Point mutations in a minibinder against a Myroides oxidoreductase

Target, an NAD(P)H-dependent oxidoreductase from Myroides: MSFLEIAKSRYTTKKYDATKSVTTDQLEQLKQILQLSPSSINSQPWKFTIVQSPELKDLLATKSAFNEQKIKDASHLIVFNVLSTKENYEKLRLANAAEGSKMYYNNFLKPKSEEEVTAWLKNQVYISLGFFLAACGSMGIDATPMEGIDTGEFDKIINQDGIYKSTFAVAIGHRDSEDANQPSQNPKTRLAQEIVIEVR

Starting binder, 87 residues: GSSDDANIAVLKYLLERLDKYPEAFGDFYDAVEKVINDPKLTFSEKVRALQAAASPTEKRVMELIFDLQNFDSDGAEEKLEKVLKAA

Predicted structure:
Amino acid sequence: MSFLEIAKSRYTTKKYDATKSVTTDQLEQLKQILQLSPSSINSQPWKFTIVQSPELKDLLATKSAFNEQKIKDASHLIVFNVLSTKENYEKLRLANAAEGSKMYYNNFLKPKSEEEVTAWLKNQVYISLGFFLAACGSMGIDATPMEGIDTGEFDKIINQDGIYKSTFAVAIGHRDSEDANQPSQNPKTRLAQEIVIEVR
Amino acid sequence: GSSDDANIAVLKYLLERLDKYPEAFGDFYDAVEKVINDPKLTFSEKVRALQAAASPTEKRVMELIFDLQNFDSDGAEEKLEKVLKAA
């Protein structure tokens, strides 16, 4: 399947078949793919929590608002975390970064506010989301990205020391055949190309 | 903003949409407003309270509003308007 075909066919799954799972071999590939996500200055300010324990997954599901049943029925939950502060990024990533990355950060980002720098860190985690969703599509794995989780409650469970904070999560698994959000039942729509794409 | 700020903004958007249909949704509007303003509840507790009290139609409205946060929310606004008008 071409990447264009993947872009057309993948969608946000709303109902999972709880009897089907992502295989161990697939999960190992996804771990490597997450690790290989690109980021500005190779900053890599992320940490990915792969929730395999049914007990932990069900607990986090109760903190996921309208996403509760999707998470319970999905094979795995991936929580995308980011270094919570400018200081934590500097200590845990920048300290051992390449010289060019240190030069870039110290001259361009370090003078910015805490809010500006932490927003930049979060931007990197959103790159890994797009990368991960495409990977799932290429492997025949259905996925649901979710911003509508209670990240404060997630952090009390999986990020207790406050070094990282959760940003969003992705449920992965295999769709229920009756899922009404499939493109055959709910076509994907986007703005016209001329609105968002320009060739000069 | 934190995740909580964005989540509460979506609940406030729900209020804005319900406010246009007071005959059908006035009681639900009041329930959502009360829950939003309760400082004792976390976001997930607010949603759970609303889900427990909601009619099937009100649950469908909430589902469509919160589709905004699941990416790929194709057709959700059109579906939402149809559900609100039909009520």

The site centered on target Phe66, surrounded by side chains from the binder's third and fourth helices. On one side, binder Phe43 and Ser44 met target Asp150. On the other, the end of the fourth helix and the following loop ran past target Thr12, Lys14 and Asn186 to Arg190, with binder Phe71 against target Tyr126, Leu129 and Pro145.

Every structure and binding effect here was computed, not measured. Each variant was built on and compared with the reference, meaning the best design up to then.

1. Honestly, methionine 62 to leucine looked like a step backward in predicted binding. Both side chains touched target Phe66, but binder Asn70 lost its hydrogen bonds to target Thr12 and Pro145, and binder Ser44 shifted its contacts. Branched leucine may have fitted less comfortably than flexible methionine.

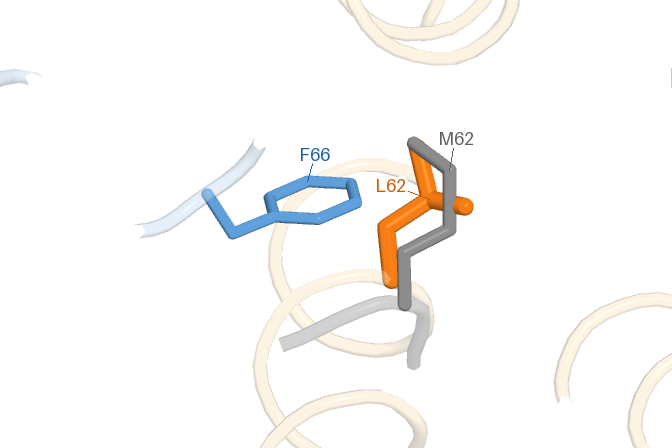
Methionine 62 to leucine beside target Phe66, with the old side chain gray, the new one orange and target residues blue. These views use one predicted model apiece and draw its polar contacts as dashes; the text goes by what most predictions agree on, which may be fewer bonds.

2. The binder with aspartate 72 to valine roughly matched the reference in modelled binding. In this loop position, aspartate had made salt bridges with target Arg10 and Arg190 and hydrogen bonds with Thr12. Valine only rested against Thr12. Perhaps those polar contacts had barely repaid the cost of stripping water from a charged group.

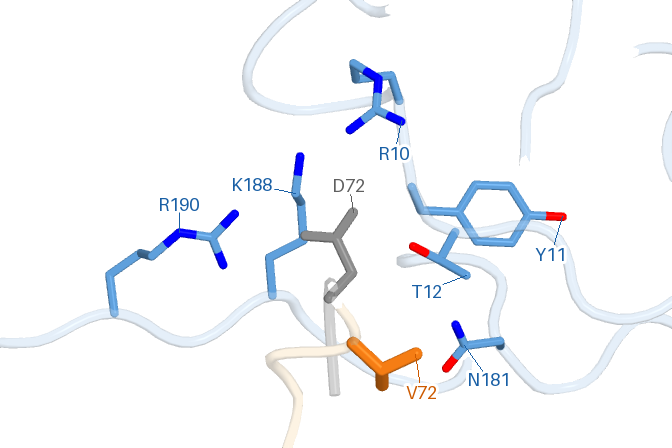
Aspartate 72 to valine near target Arg10, Thr12 and Arg190.

3. Carrying aspartate 72 to asparagine, the design was predicted to bind more strongly, and it became the reference. Asparagine also gave up the salt bridges, but stayed against target Thr12 and hydrogen-bonded to target Asn181. Binder Glu63 gained a salt bridge with target Lys14 too. Since valine had brought no gain, the new polar contacts were a likelier explanation than charge removal alone.

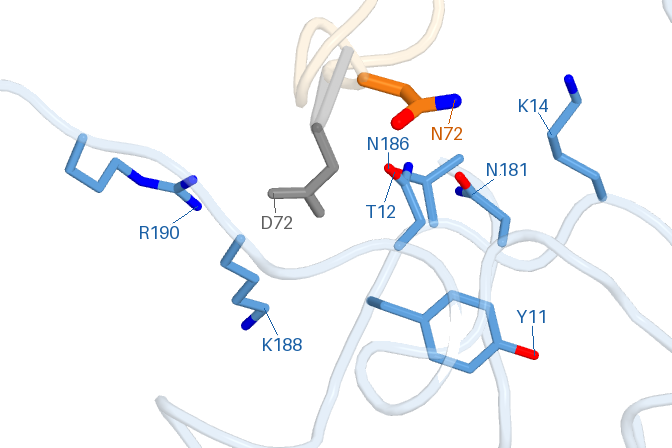
Aspartate 72 to asparagine near target Thr12, Lys14 and Asn181.

4. Incorporating valine 47 to leucine reduced predicted affinity. This third-helix position still touched target Ala65 and Phe66, but neighboring binder residues 42 to 44 lost contacts with target Glu153, Asp150 and Lys63. The extra carbon probably nudged the helix away from an already snug fit.

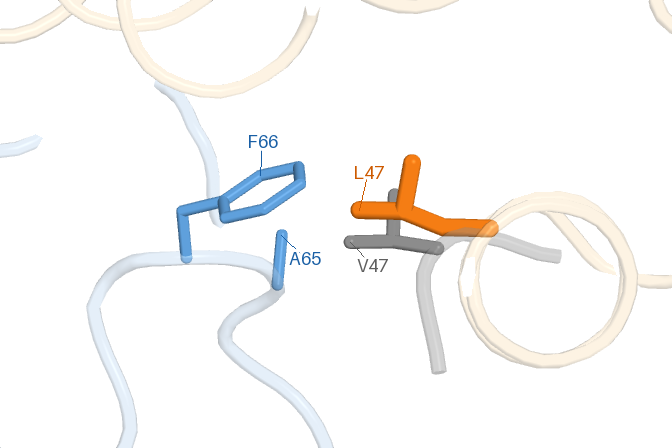
Valine 47 to leucine beside target Ala65 and Phe66.

5. Glutamate 63 to glutamine came out as a setback in the prediction. From the fourth helix, glutamate had lain against target Lys14 and Phe66 and paired with the lysine's charge. Neutral glutamine lost the lysine and only grazed the ring, suggesting that the negative charge helped hold this side chain in place.

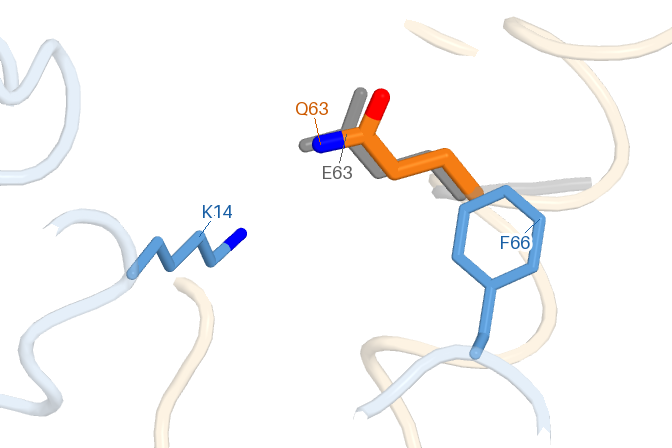
Glutamate 63 to glutamine near target Lys14 and Phe66.

6. With glutamate 63 to aspartate, computed binding was about level with the reference, which stayed unchanged. The shorter acid kept both the salt bridge to target Lys14 and the contact with target Phe66. Taken with the glutamine result, charge seemed to matter more here than length.

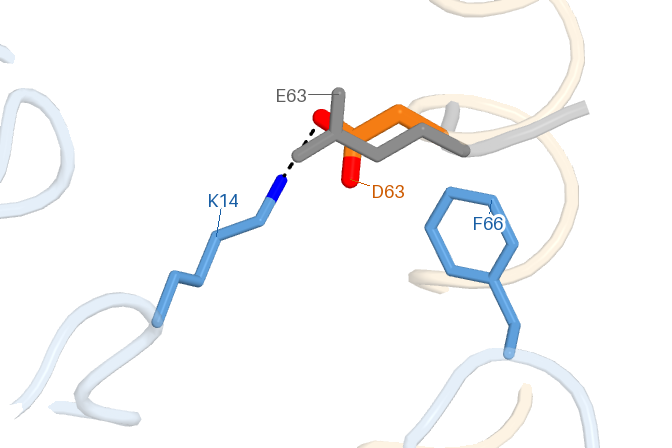
Glutamate 63 to aspartate near target Lys14 and Phe66.

7. Carrying asparagine 70 to histidine, the design was expected to be a far weaker binder. At the end of the fourth helix, histidine preserved the hydrogen bonds to target Thr12 and Asn67 and the contact with Met146, while pressing more closely on the first two. Binder Glu63, however, lost target Lys14. The ring may have been too bulky for this spot, though the contacts did not fully explain so large a drop.

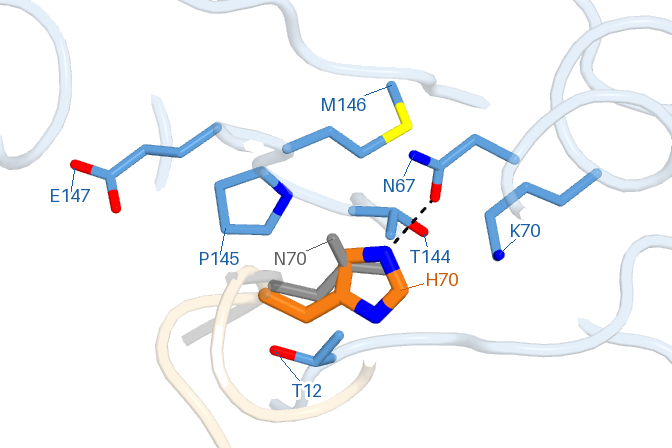
Asparagine 70 to histidine among target Thr12, Asn67 and Met146.

8. Introducing threonine 42 to tyrosine lowered modelled affinity. Sitting just before the third helix, tyrosine kept the contact with target Glu153 and added a hydrogen bond to target Lys156. Farther off, binder Glu63 lost target Lys14 and binder Asn72 lost its packing on target Thr12. The larger residue may have shifted the binder, trading a local gain for distant losses.

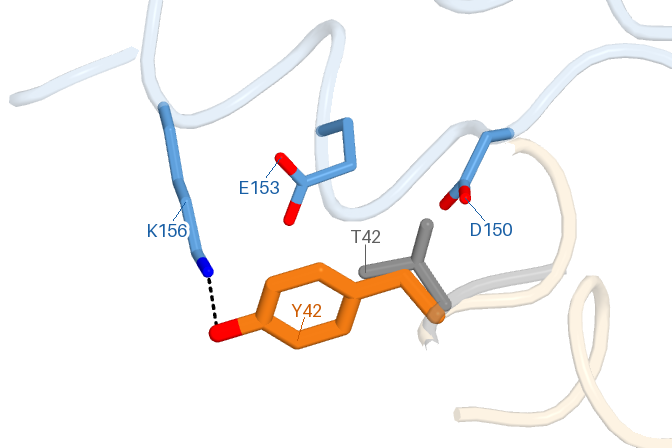
Threonine 42 to tyrosine near target Asp150, Glu153 and Lys156.

9. Lysine 59 to methionine looked like an improvement in predicted binding, and joined Asn72 in the new reference. Lysine, on the fourth helix, had only brushed target Phe66, whereas methionine settled against it. A flexible, nonpolar chain plausibly suited the aromatic ring better than one with a charged tip. Binder Phe43 and Arg48 also regained contacts with target Asp150 and Thr62, respectively. The salt bridge from binder Glu63 disappeared, so it was apparently not indispensable.

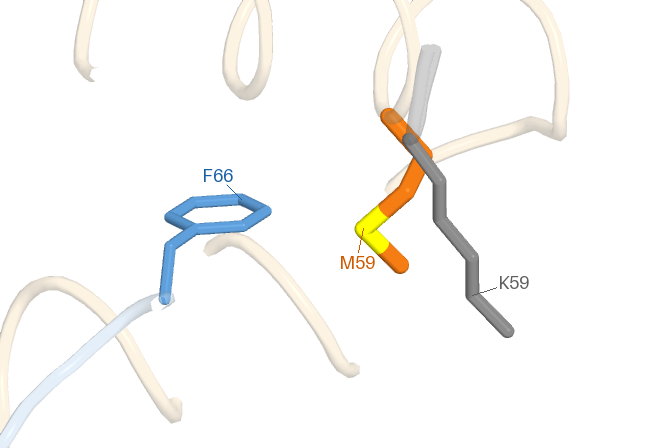
Lysine 59 to methionine beside target Phe66.

10. The variant with lysine 79 to leucine underperformed the reference in computed binding. Lysine had reached from the fifth helix to hydrogen-bond with target Asn186, and leucine made no lasting contact. Binder Asp74 also lost contacts with target Asn186, Lys188 and Thr189. Although binder Ser73 picked up hydrogen bonds nearby, the lysine seemed to have helped secure this target loop.

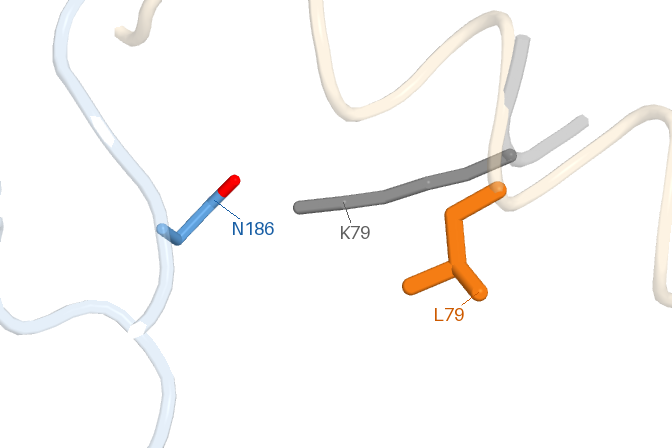
Lysine 79 to leucine near target Asn186.

11. Carrying phenylalanine 66 to glycine, the design was predicted to be a weaker binder. The binder's Phe66 had packed against the target's own Phe66, which glycine hardly reached. Binder residues 42 to 44 also lost contacts with target Asp150, while making others. Removing the ring likely left a gap, and glycine tends to destabilize helices as well.

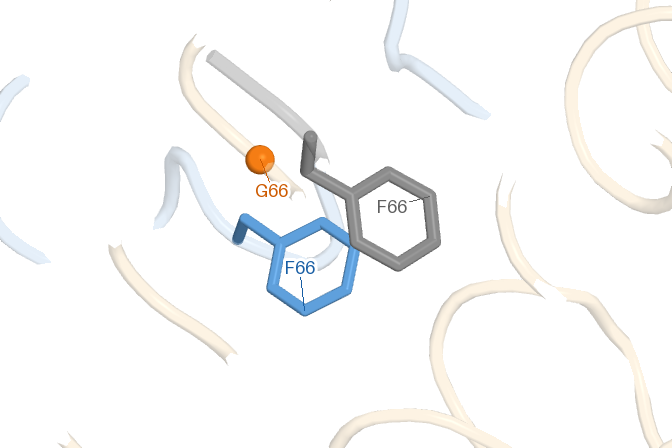
Binder phenylalanine 66 to glycine beside target Phe66.

12. Swapping aspartate 74 to asparagine reduced expected affinity. This loop aspartate had formed a salt bridge with target Arg190 and hydrogen bonds with Thr189. Asparagine lost those and turned toward the backbone of target Asn181 and Asn186, while binder Lys79 lost its bond to Asn186. Unlike position 72, this one appeared to need its charge, consistent with target Lys188 and Arg190 lying beside it.

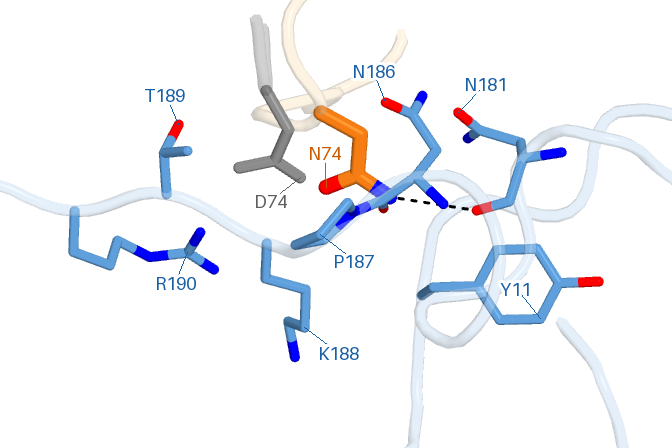
Aspartate 74 to asparagine near target Asn181, Asn186, Lys188, Thr189 and Arg190.

13. Honestly, glutamine 51 to leucine looked like a loss in modelled binding. Both residues touched target Phe66 from the third helix. Binder Glu63 recovered its salt bridge, but binder residues 42 to 44 each lost a contact with target Asp150. As at positions 47 and 62, leucine's shape may have been the problem.

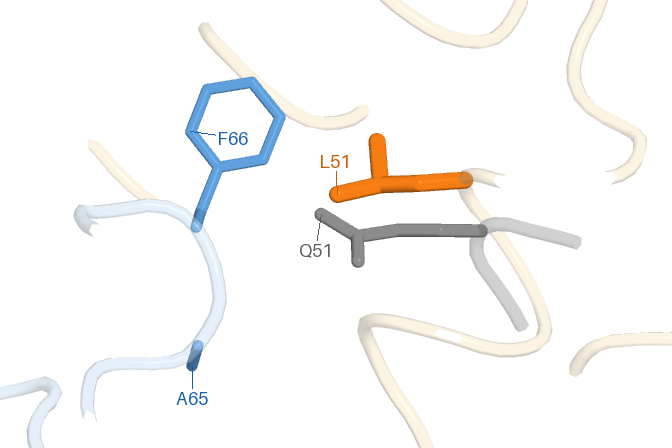
Glutamine 51 to leucine beside target Ala65 and Phe66.

14. The binder with phenylalanine 43 to isoleucine fell far short of the reference in predicted binding. At the start of the third helix, the ring had lain against target Ala65 and Asp150. Isoleucine kept only the backbone hydrogen bond to Asp150, and binder Thr42 and Arg48 lost hydrogen bonds too. The broad, flat side chain probably anchored this end of the interface.

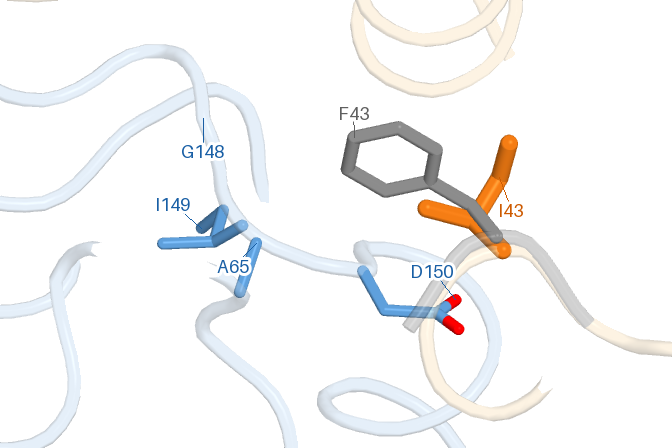
Phenylalanine 43 to isoleucine near target Ala65 and Asp150.

15. Carrying asparagine 72 to glutamine, the design was computed to bind more weakly. The longer amide hydrogen-bonded to target Thr12 instead of Asn181, and binder Asn70 lost its backbone bond to Thr12. Of the four residues compared here, only asparagine bonded to Asn181, suggesting that both length and chemistry counted.

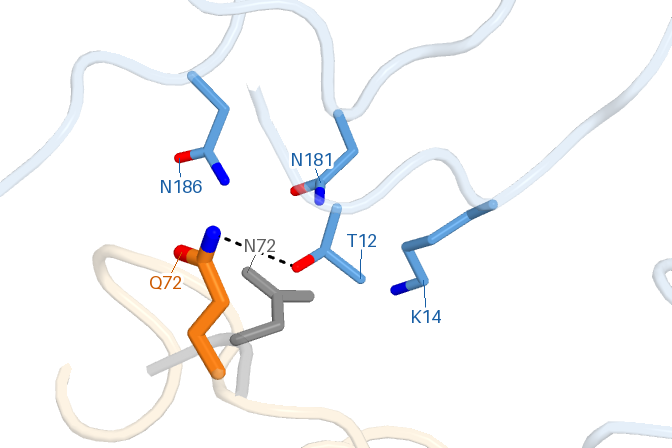
Asparagine 72 to glutamine near target Thr12 and Asn181.

The best design overall was variant 9, combining aspartate 72 to asparagine with lysine 59 to methionine. It was predicted to bind better than the start, with a confidently modelled interface.

Final binder: GSSDDANIAVLKYLLERLDKYPEAFGDFYDAVEKVINDPKLTFSEKVRALQAAASPTEMRVMELIFDLQNFNSDGAEEKLEKVLKAA

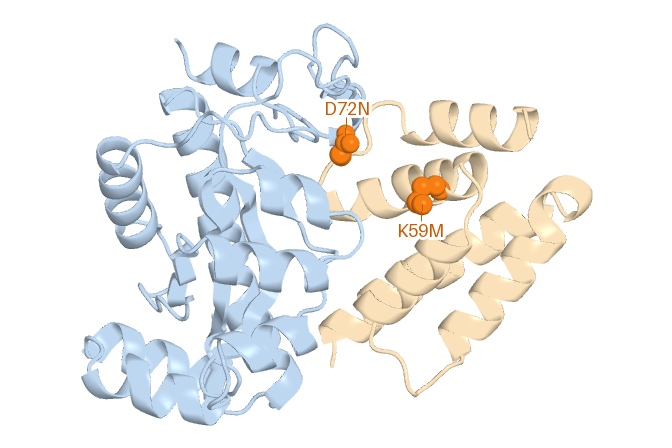
The final complex, with the target pale blue, the binder pale orange and the side chains that differ from the start as orange spheres.

For this target, the predictions favored a close-fitting cover over its Phe66, made of binder Val47, Gln51, Met59, Met62 and Phe66. They also favored a phenylalanine at binder position 43, against target Ala65 and Asp150, with a small threonine before it. Binder Phe71 contributed packing as well, but was never varied.

On the polar side, they favored compact asparagines at binder positions 70 and 72, an acid at 74 facing target Arg190, and a lysine at 79 reaching target Asn186. Either acid served at 63. The changes they argued against were leucine at 47, 51, 62 or 79, extra bulk at 42, 70 or 72, neutralizing 63 or 74, and removing the ring at 43 or 66.